The target is an antibiotic biosynthesis monooxygenase from Actinomycetes.

Target sequence: MSDRKSVMIRRYRMEGSMDELMRTVDVQFARQIEAMGGGASAAAVQVPPGIVSYQAVRTGPDTLLTITVFESAVHLERAQQGARQIRESLAAFAVEEVDTISGEVVISRATSAALDPVRP

Starting binder sequence: DRRRRRERRRRAYEKFIKKFAKKLRKVIRRLRRRIRRVRDEDGRRRKDRKIKFALHAFLIAQDMAFALPVDNDDDDNAERLAAFFVNFLKSLIR

Predicted complex (target, then binder):
Amino acid sequence: MSDRKSVMIRRYRMEGSMDELMRTVDVQFARQIEAMGGGASAAAVQVPPGIVSYQAVRTGPDTLLTITVFESAVHLERAQQGARQIRESLAAFAVEEVDTISGEVVISRATSAALDPVRP
Amino acid sequence: DRRRRRERRRRAYEKFIKKFAKKLRKVIRRLRRRIRRVRDEDGRRRKDRKIKFALHAFLIAQDMAFALPVDNDDDDNAERLAAFFVNFLKSLIR
């Protein structure tokens, strides 16, 4: 039960170019993955260990959300703990998440198409 | 023993998060001071927008940054990740 996959959905409101932001985040993911797995790793991992999948979704002209599926509730708890530790620092610039929703995954289905990167 | 390994990993993760948060707070305080020293209002707005952009990029990526396993063998990975995010913020605000 407690080892089931978990999901975190975070909503954000931001000003500026959403396309530039998404490209910047995507580049940063690639750099992080390369730095952590590029040496002895046998597989090209598109997400860090502990994450099953990650999607950033544009929901309006200045709104977006992220959907992160974690391998377990422990990984979700780590992400929540990390967010709590830095929340005050981010709020100082009025940059914070609008809303969060989390839960246990009880039905999971996908095709291999879920692994295809977004093309410009 | 599996329970003892779990406890060690949890404590290592707590140390990593505290260390990362401390580094981030120092960077944030420095950036706020730099904005306050800019006398030109347009220059202050531009720098503020750049900082907010970089912080939004971090917010969107935070779940991936904090989900990573951290234990005695992975301390270097955790520090590299924290340094990467801090340097990323600095490069955007230059």

All structures and binding changes described here are computed predictions, not measurements.

## Mutant 1: F20L and R32L

In the binder's first helix, Phe20 packs against target Ile86, and Arg32 against target Ala92 and Phe93. With leucine at both positions, the modelled interface deteriorates, so the starting design remains the parent sequence. Leu20 has no steady contact and Leu32 touches only Phe93, suggesting that the shorter side chains lack reach.

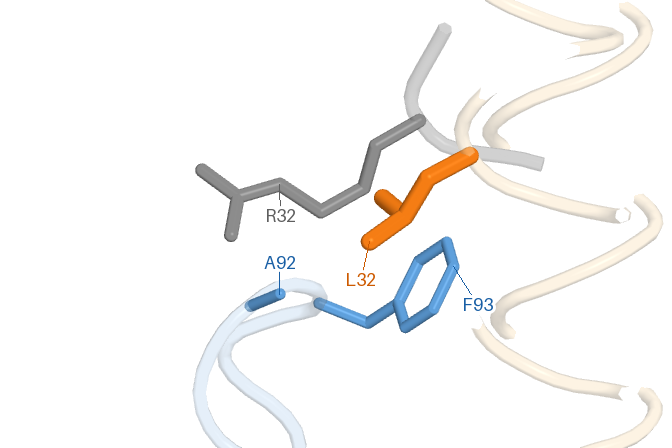
R32L beside target Ala92 and Phe93, with the old side chain gray, the new one orange and target residues blue. Throughout, dashed lines are the polar contacts of just the one model drawn; the discussion ignores those that don't recur across predictions.

## Mutant 2: H56L and N77D

Binder His56, in helix 2, lies against target Met14, Leu21 and Val95; Asn77, in helix 3, makes no steady contact. The pair of changes is predicted to strengthen binding and enters the parent sequence. Leu56 keeps those neighbors and adds target Tyr12, while Asp77 stays off the interface. Leucine plausibly suits this nonpolar patch better than histidine, although its effect is not isolated.

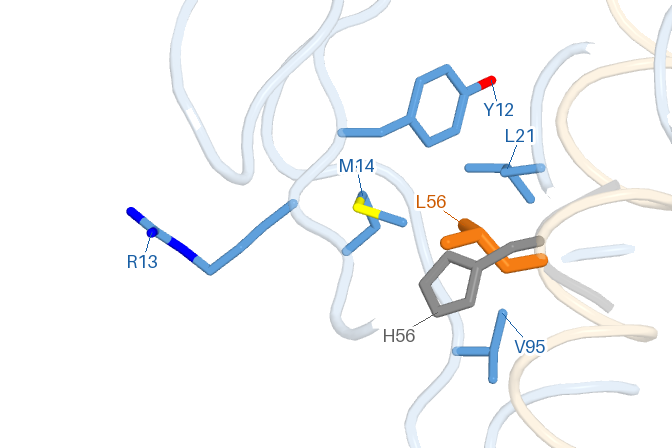
H56L among target Tyr12, Met14, Leu21 and Val95.

## Mutant 3: F53N and L55D

In binder helix 2, Phe53 rests on target Glu20 and Leu21, and Leu55 on target Leu90, Phe93 and Val95. These changes are computed to be highly unfavorable and are discarded. No reliable bound arrangement emerges. Polar replacements probably sacrifice hydrophobic packing, and burying aspartate's charge would be costly.

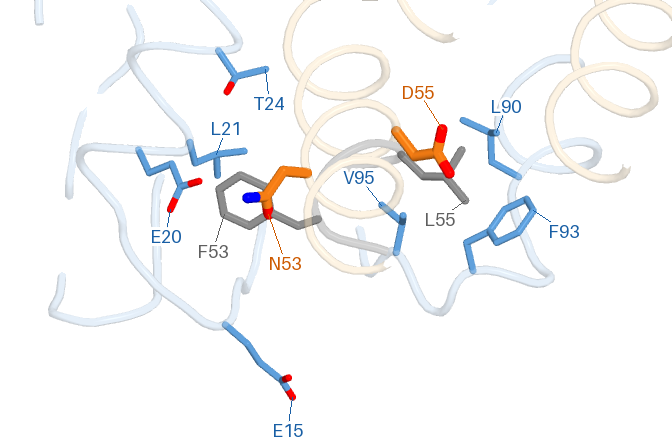
F53N and L55D with target Glu20, Leu21, Leu90, Phe93 and Val95.

## Mutant 4: Y13I and S91D

Binder Tyr13, in helix 1, packs against target Arg78 and Gln81 and hydrogen-bonds to the Arg78 backbone. Ser91, in helix 3, grazes target Arg31. The modelled interface improves, making this mutant the parent sequence. Ile13 retains only the Arg78 packing, but binder Arg9, Phe16 and Ile17 gain contacts with target Val74, Arg78 and Gln81, respectively. Helix 1 may settle better, or Asp91, brushing target Gln28 and Arg31, may offer a complementary charge.

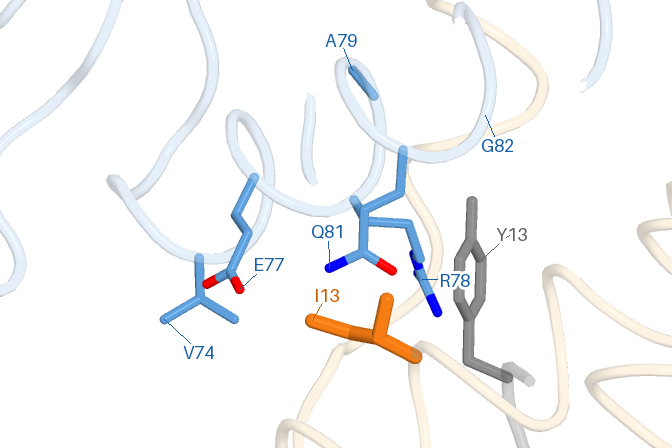
Y13I near target Val74, Arg78 and Gln81.

## Mutant 5: L55I and V70L

Binder Leu55 sits against target Leu90, Phe93 and Val95, while Val70, in the loop after helix 2, touches target Val74 and His75. The mutant is predicted to weaken binding and is set aside. Ile55 keeps the same partners, and Leu70 trades His75 for target Arg78. Binder Ile35 and Lys52 lose target Phe93, so a different side-chain shape may disturb the surrounding fit.

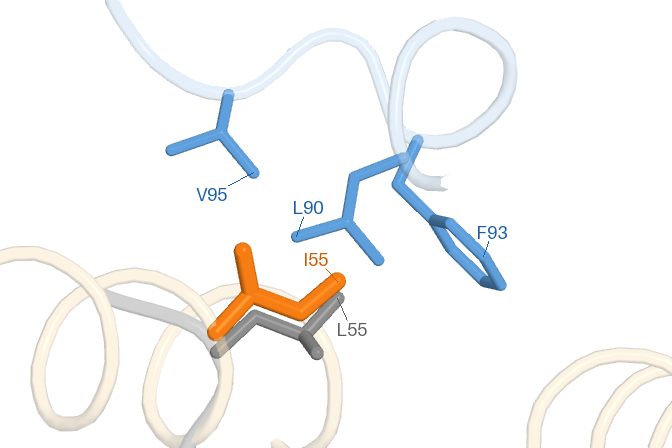
L55I against target Leu90, Phe93 and Val95.

## Mutant 6: I17V and F85L

Ile17, in binder helix 1, contacts target Gln81 and Gln85; Phe85, in helix 3, has no steady partner. The modelled interface deteriorates, and the parent sequence stands. Val17 touches target Gly82 and Gln85, and Leu85 reaches target Gln32. Binder Arg9 leaves target Val74 and approaches target Arg78, where like charges may repel.

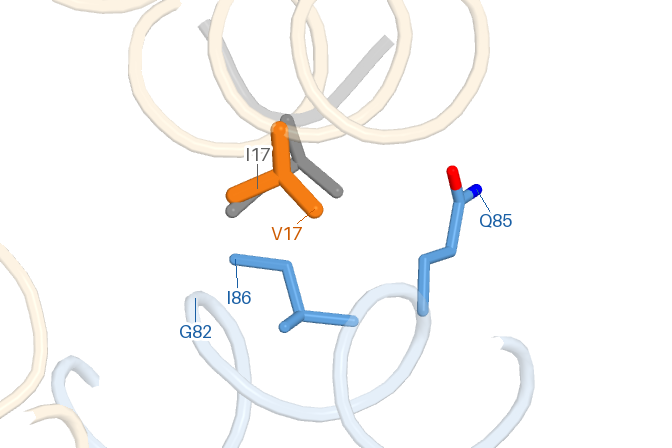
I17V near target Gly82, Gln85 and Ile86, with the old binder superimposed on the new pose.

## Mutant 7: A21R and F88M

Binder Ala21, in helix 1, touches target Gln85, and Phe88, in helix 3, covers target Gln28 and Gln32. Predicted binding is essentially unchanged, and neither change is kept. Arg21 hydrogen-bonds to Gln85 and Met88 adds target Arg31, but lost packing along binder helix 1 may offset these gains.

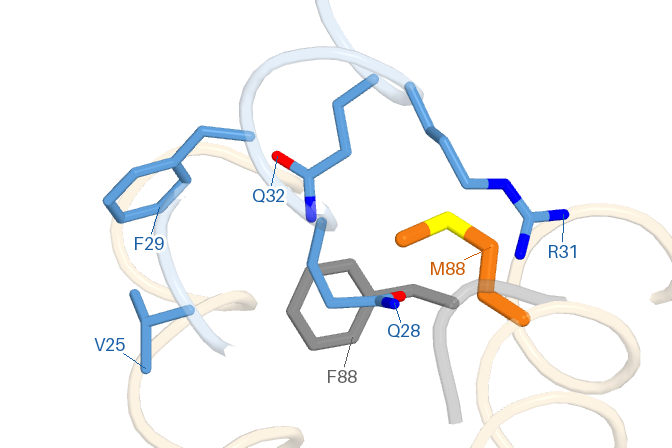
F88M beside target Gln28, Arg31 and Gln32.

## Mutant 8: A21P and F58L

Binder Ala21 meets target Gln85, while Phe58, in helix 2, packs against target Ile86. The modelled interface deteriorates sharply, leaving the parent sequence in place. Pro21 still touches Gln85, but Leu58 has no steady partner. Proline, lacking a backbone amide hydrogen, may distort helix 1, and the lost aromatic packing may also contribute.

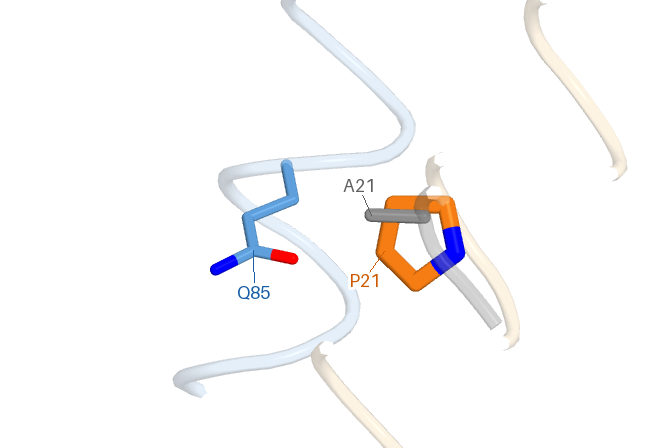
A21P next to target Gln85.

## Mutant 9: F53L and L55F

This mutant swaps binder Phe53, which touches target Glu20, Leu21 and Thr24, with Leu55, which touches target Leu90, Phe93 and Val95. The exchange is computed to be strongly unfavorable and is dropped. Leu53 loses Thr24, and Phe55 loses Val95. Both remain hydrophobic, so shape appears to matter as well as chemistry.

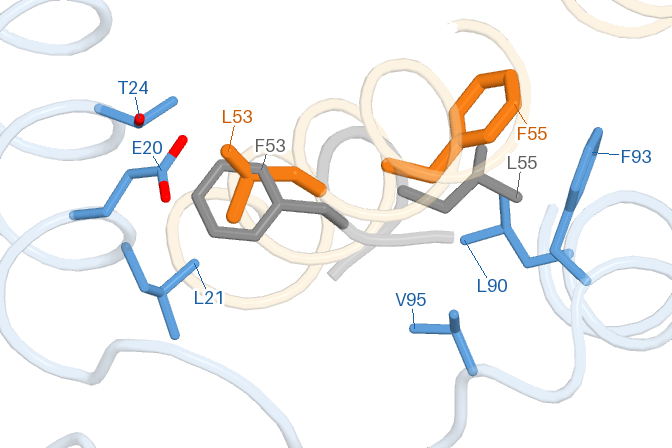
F53L and L55F with target Glu20, Leu21, Thr24, Leu90, Phe93 and Val95.

## Mutant 10: L56W and F85N

Binder Leu56 contacts target Tyr12, Met14, Leu21 and Val95, whereas Phe85 makes no lasting contact. Together the changes are computed to be favorable, and both join the parent sequence. Trp56 gives up Tyr12 but extends to target Glu15 and Glu96, and Asn85 hydrogen-bonds to target Gln28. The broad indole ring, the new polar pairing or both could account for the gain.

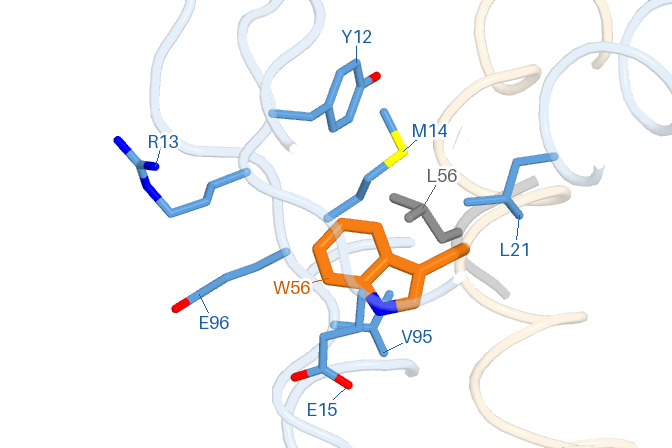
L56W among target Tyr12, Met14, Glu15, Leu21, Val95 and Glu96.

## Mutant 11: I17V and F20L

In binder helix 1, Ile17 packs against target Gln81, and Phe20 against target Ile86. Shrinking both is predicted to weaken binding, so the parent sequence is retained. Both contacts survive, and Val17 adds target Gln85. The contacts do not explain the decline, though each change has already appeared in an unfavorable pair.

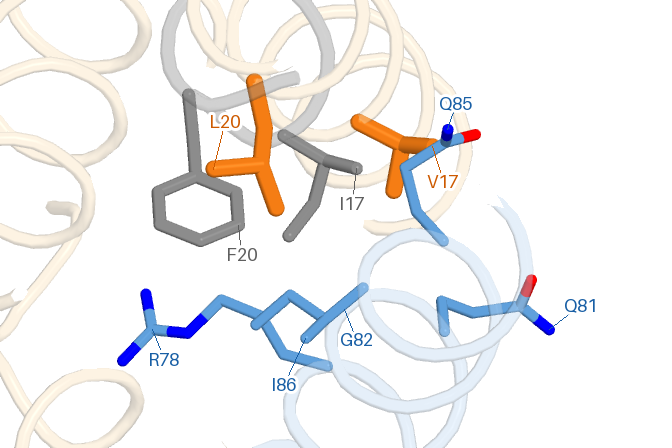
I17V and F20L facing target Gln81, Gln85 and Ile86.

## Mutant 12: W56L and A67P

Binder Trp56 spans target Met14, Glu15, Leu21, Val95 and Glu96; Ala67, in the loop, touches target Pro48 and Ile51. The modelled interface deteriorates greatly, and the mutant is discarded. Leu56 loses both glutamates, while Pro67 shifts to target Phe70 and His75. Proline's restricted backbone may redirect the loop, compounding the reduced coverage at position 56.

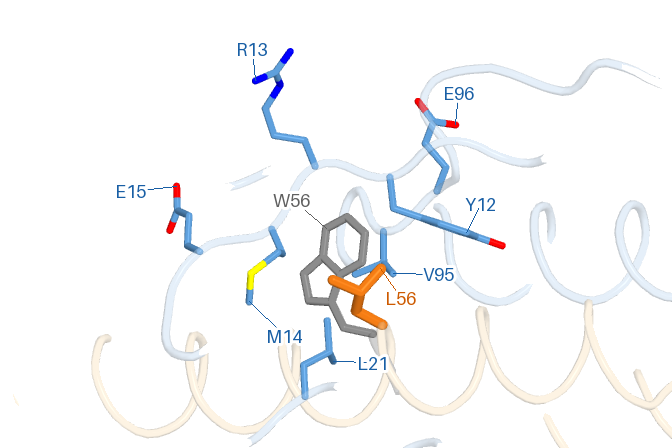
W56L near target Met14, Glu15, Leu21, Val95 and Glu96.

## Mutant 13: I28Q and L59V

Binder Ile28, in helix 1, touches target Leu90. Leu59, in helix 2, packs against target Tyr12, Leu90, Val95 and Glu96, and its backbone hydrogen-bonds to Tyr12. The changes are computed to be unfavorable and are not kept. Gln28 moves to target Phe93, Val59 retains only packing with Tyr12 and Val95, and binder Gln62 loses its hydrogen bond to Tyr12. Withdrawing two hydrophobic side chains from Leu90 probably loosens this region.

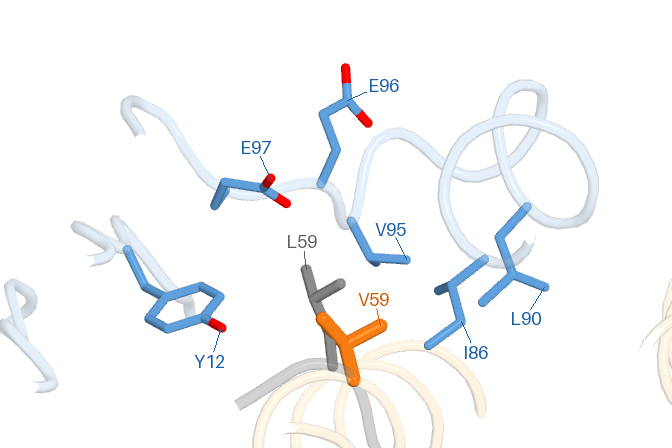
L59V with target Tyr12, Leu90, Val95 and Glu96.

## Mutant 14: K52Q and F66Y

In binder helix 2, Lys52 lies against target Phe93. Phe66 packs against target Arg78, Ala79, Gly82 and Ile86, with a backbone hydrogen bond to Arg78. This combination is predicted to weaken binding greatly, and the parent sequence stays. Gln52 hydrogen-bonds to the Phe93 backbone, while Tyr66 leaves its site for target Gln28. The site may have no room for an added hydroxyl.

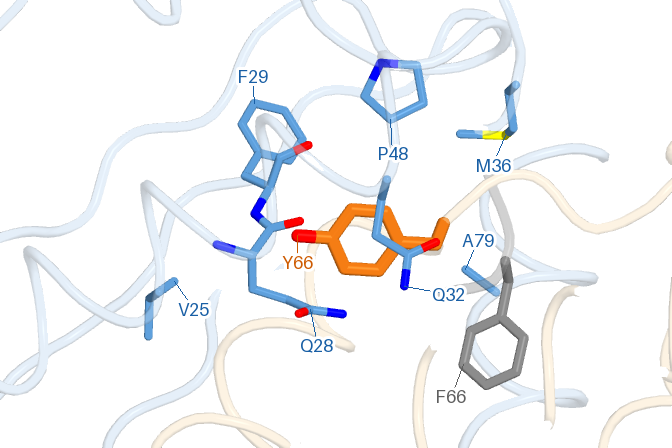
F66Y with target Gln28, Phe29 and Ala79.

## Mutant 15: F53V and L68D

Binder Phe53 contacts target Glu20 and Leu21, and the backbone of loop residue Leu68 hydrogen-bonds to target Pro49, His75 and Arg78. The modelled interface deteriorates markedly, so neither change is adopted. Val53 only skims its neighbors. Asp68 touches His75 and forms a salt bridge with Arg78, but the backbone bonds disappear. The charge pair apparently cannot repay the combined losses.

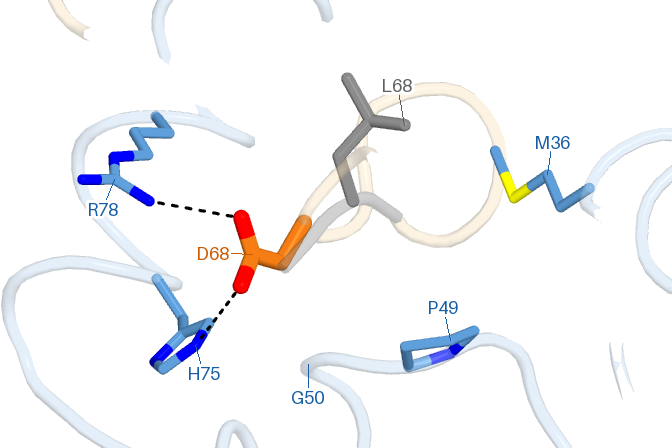
L68D near target Pro49, His75 and Arg78.

## Mutant 16: R25A and K52Q

Binder Arg25, in helix 1, lightly touches target Gln85 and Ser89, and Lys52 packs against target Phe93. The pair is computed to be highly unfavorable and is set aside. Ala25 grazes only Ser89; Gln52 keeps the packing and adds a hydrogen bond to the Phe93 backbone. These local contacts hardly explain so large a decline, though helix 1 also loses packing elsewhere. K52Q is suspect in both its appearances, but is not isolated.

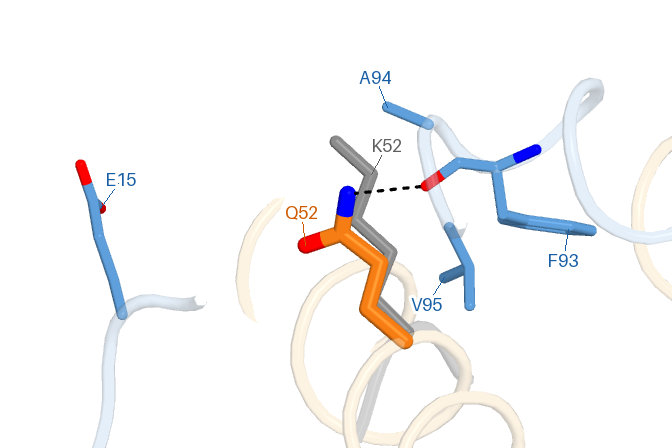
K52Q beside target Phe93, Ala94 and Val95.

## Mutant 17: W56L and F66L

Binder Trp56 covers the patch around target Met14 and Val95, while Phe66 sits among target Arg78, Ala79, Gly82 and Ile86. Two leucines are predicted to weaken binding, and the parent sequence is retained. Leu56 gains target Tyr12 but loses target Glu15 and Glu96, and Leu66 merely brushes target Met36 and Gly82. Since tyrosine also leaves this site, phenylalanine's particular shape seems to suit it.

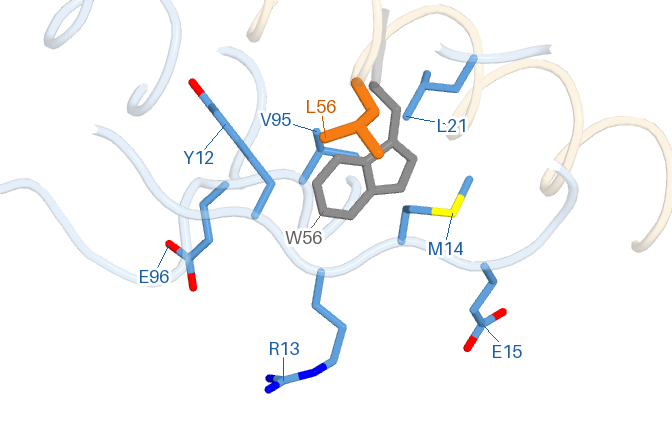
W56L among target Tyr12, Met14, Glu15, Leu21, Val95 and Glu96.

## What the predictions favor

The best design is mutant 10, whose confidently modelled interface is far better than the starting one. Relative to the start, it carries Y13I, H56W, N77D, F85N and S91D.

Final binder sequence: DRRRRRERRRRAIEKFIKKFAKKLRKVIRRLRRRIRRVRDEDGRRRKDRKIKFALWAFLIAQDMAFALPVDNDDDDDAERLAAFNVNFLKDLIR

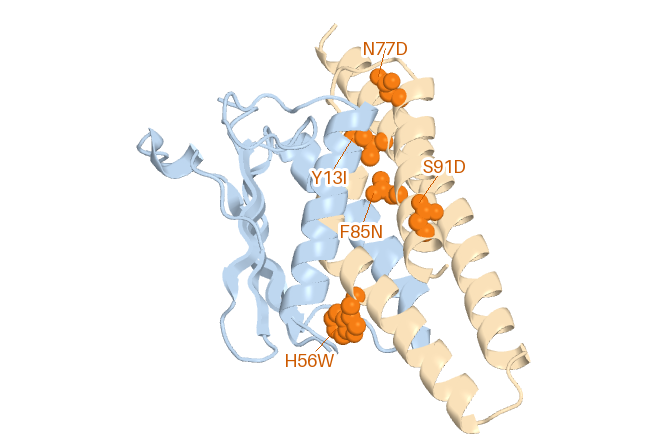
The final complex, with the target pale blue, the binder pale orange and side chains that differ from the start as orange spheres.

The predictions favor closely fitted hydrophobic side chains along binder helix 2: Phe53 against target Leu21, Leu55 and Leu59 against target Leu90 and Val95, Trp56 across target Met14 and Val95, and Phe58 and Phe66 against target Ile86. Helix 1 adds packing through Ile13, Ile17, Phe20 and Ile28. Because changes come in pairs, these individual preferences remain inferences.

Polar contacts complete the modelled interface. Binder Asn85 hydrogen-bonds to target Gln28, and the backbone of Leu68 anchors the loop. Binder Gln62 hydrogen-bonds to target Tyr12 and Glu97, and Asp63 forms a salt bridge with target Arg10, although neither position is varied.

The predictions argue against shrinking the phenylalanines at 20, 53, 58 and 66, adding a hydroxyl at 66, reshaping or charging Leu55, replacing Lys52 with glutamine, and placing proline at 21 or 67. A new hydrogen bond or salt bridge does not ensure better predicted binding when existing packing is lost.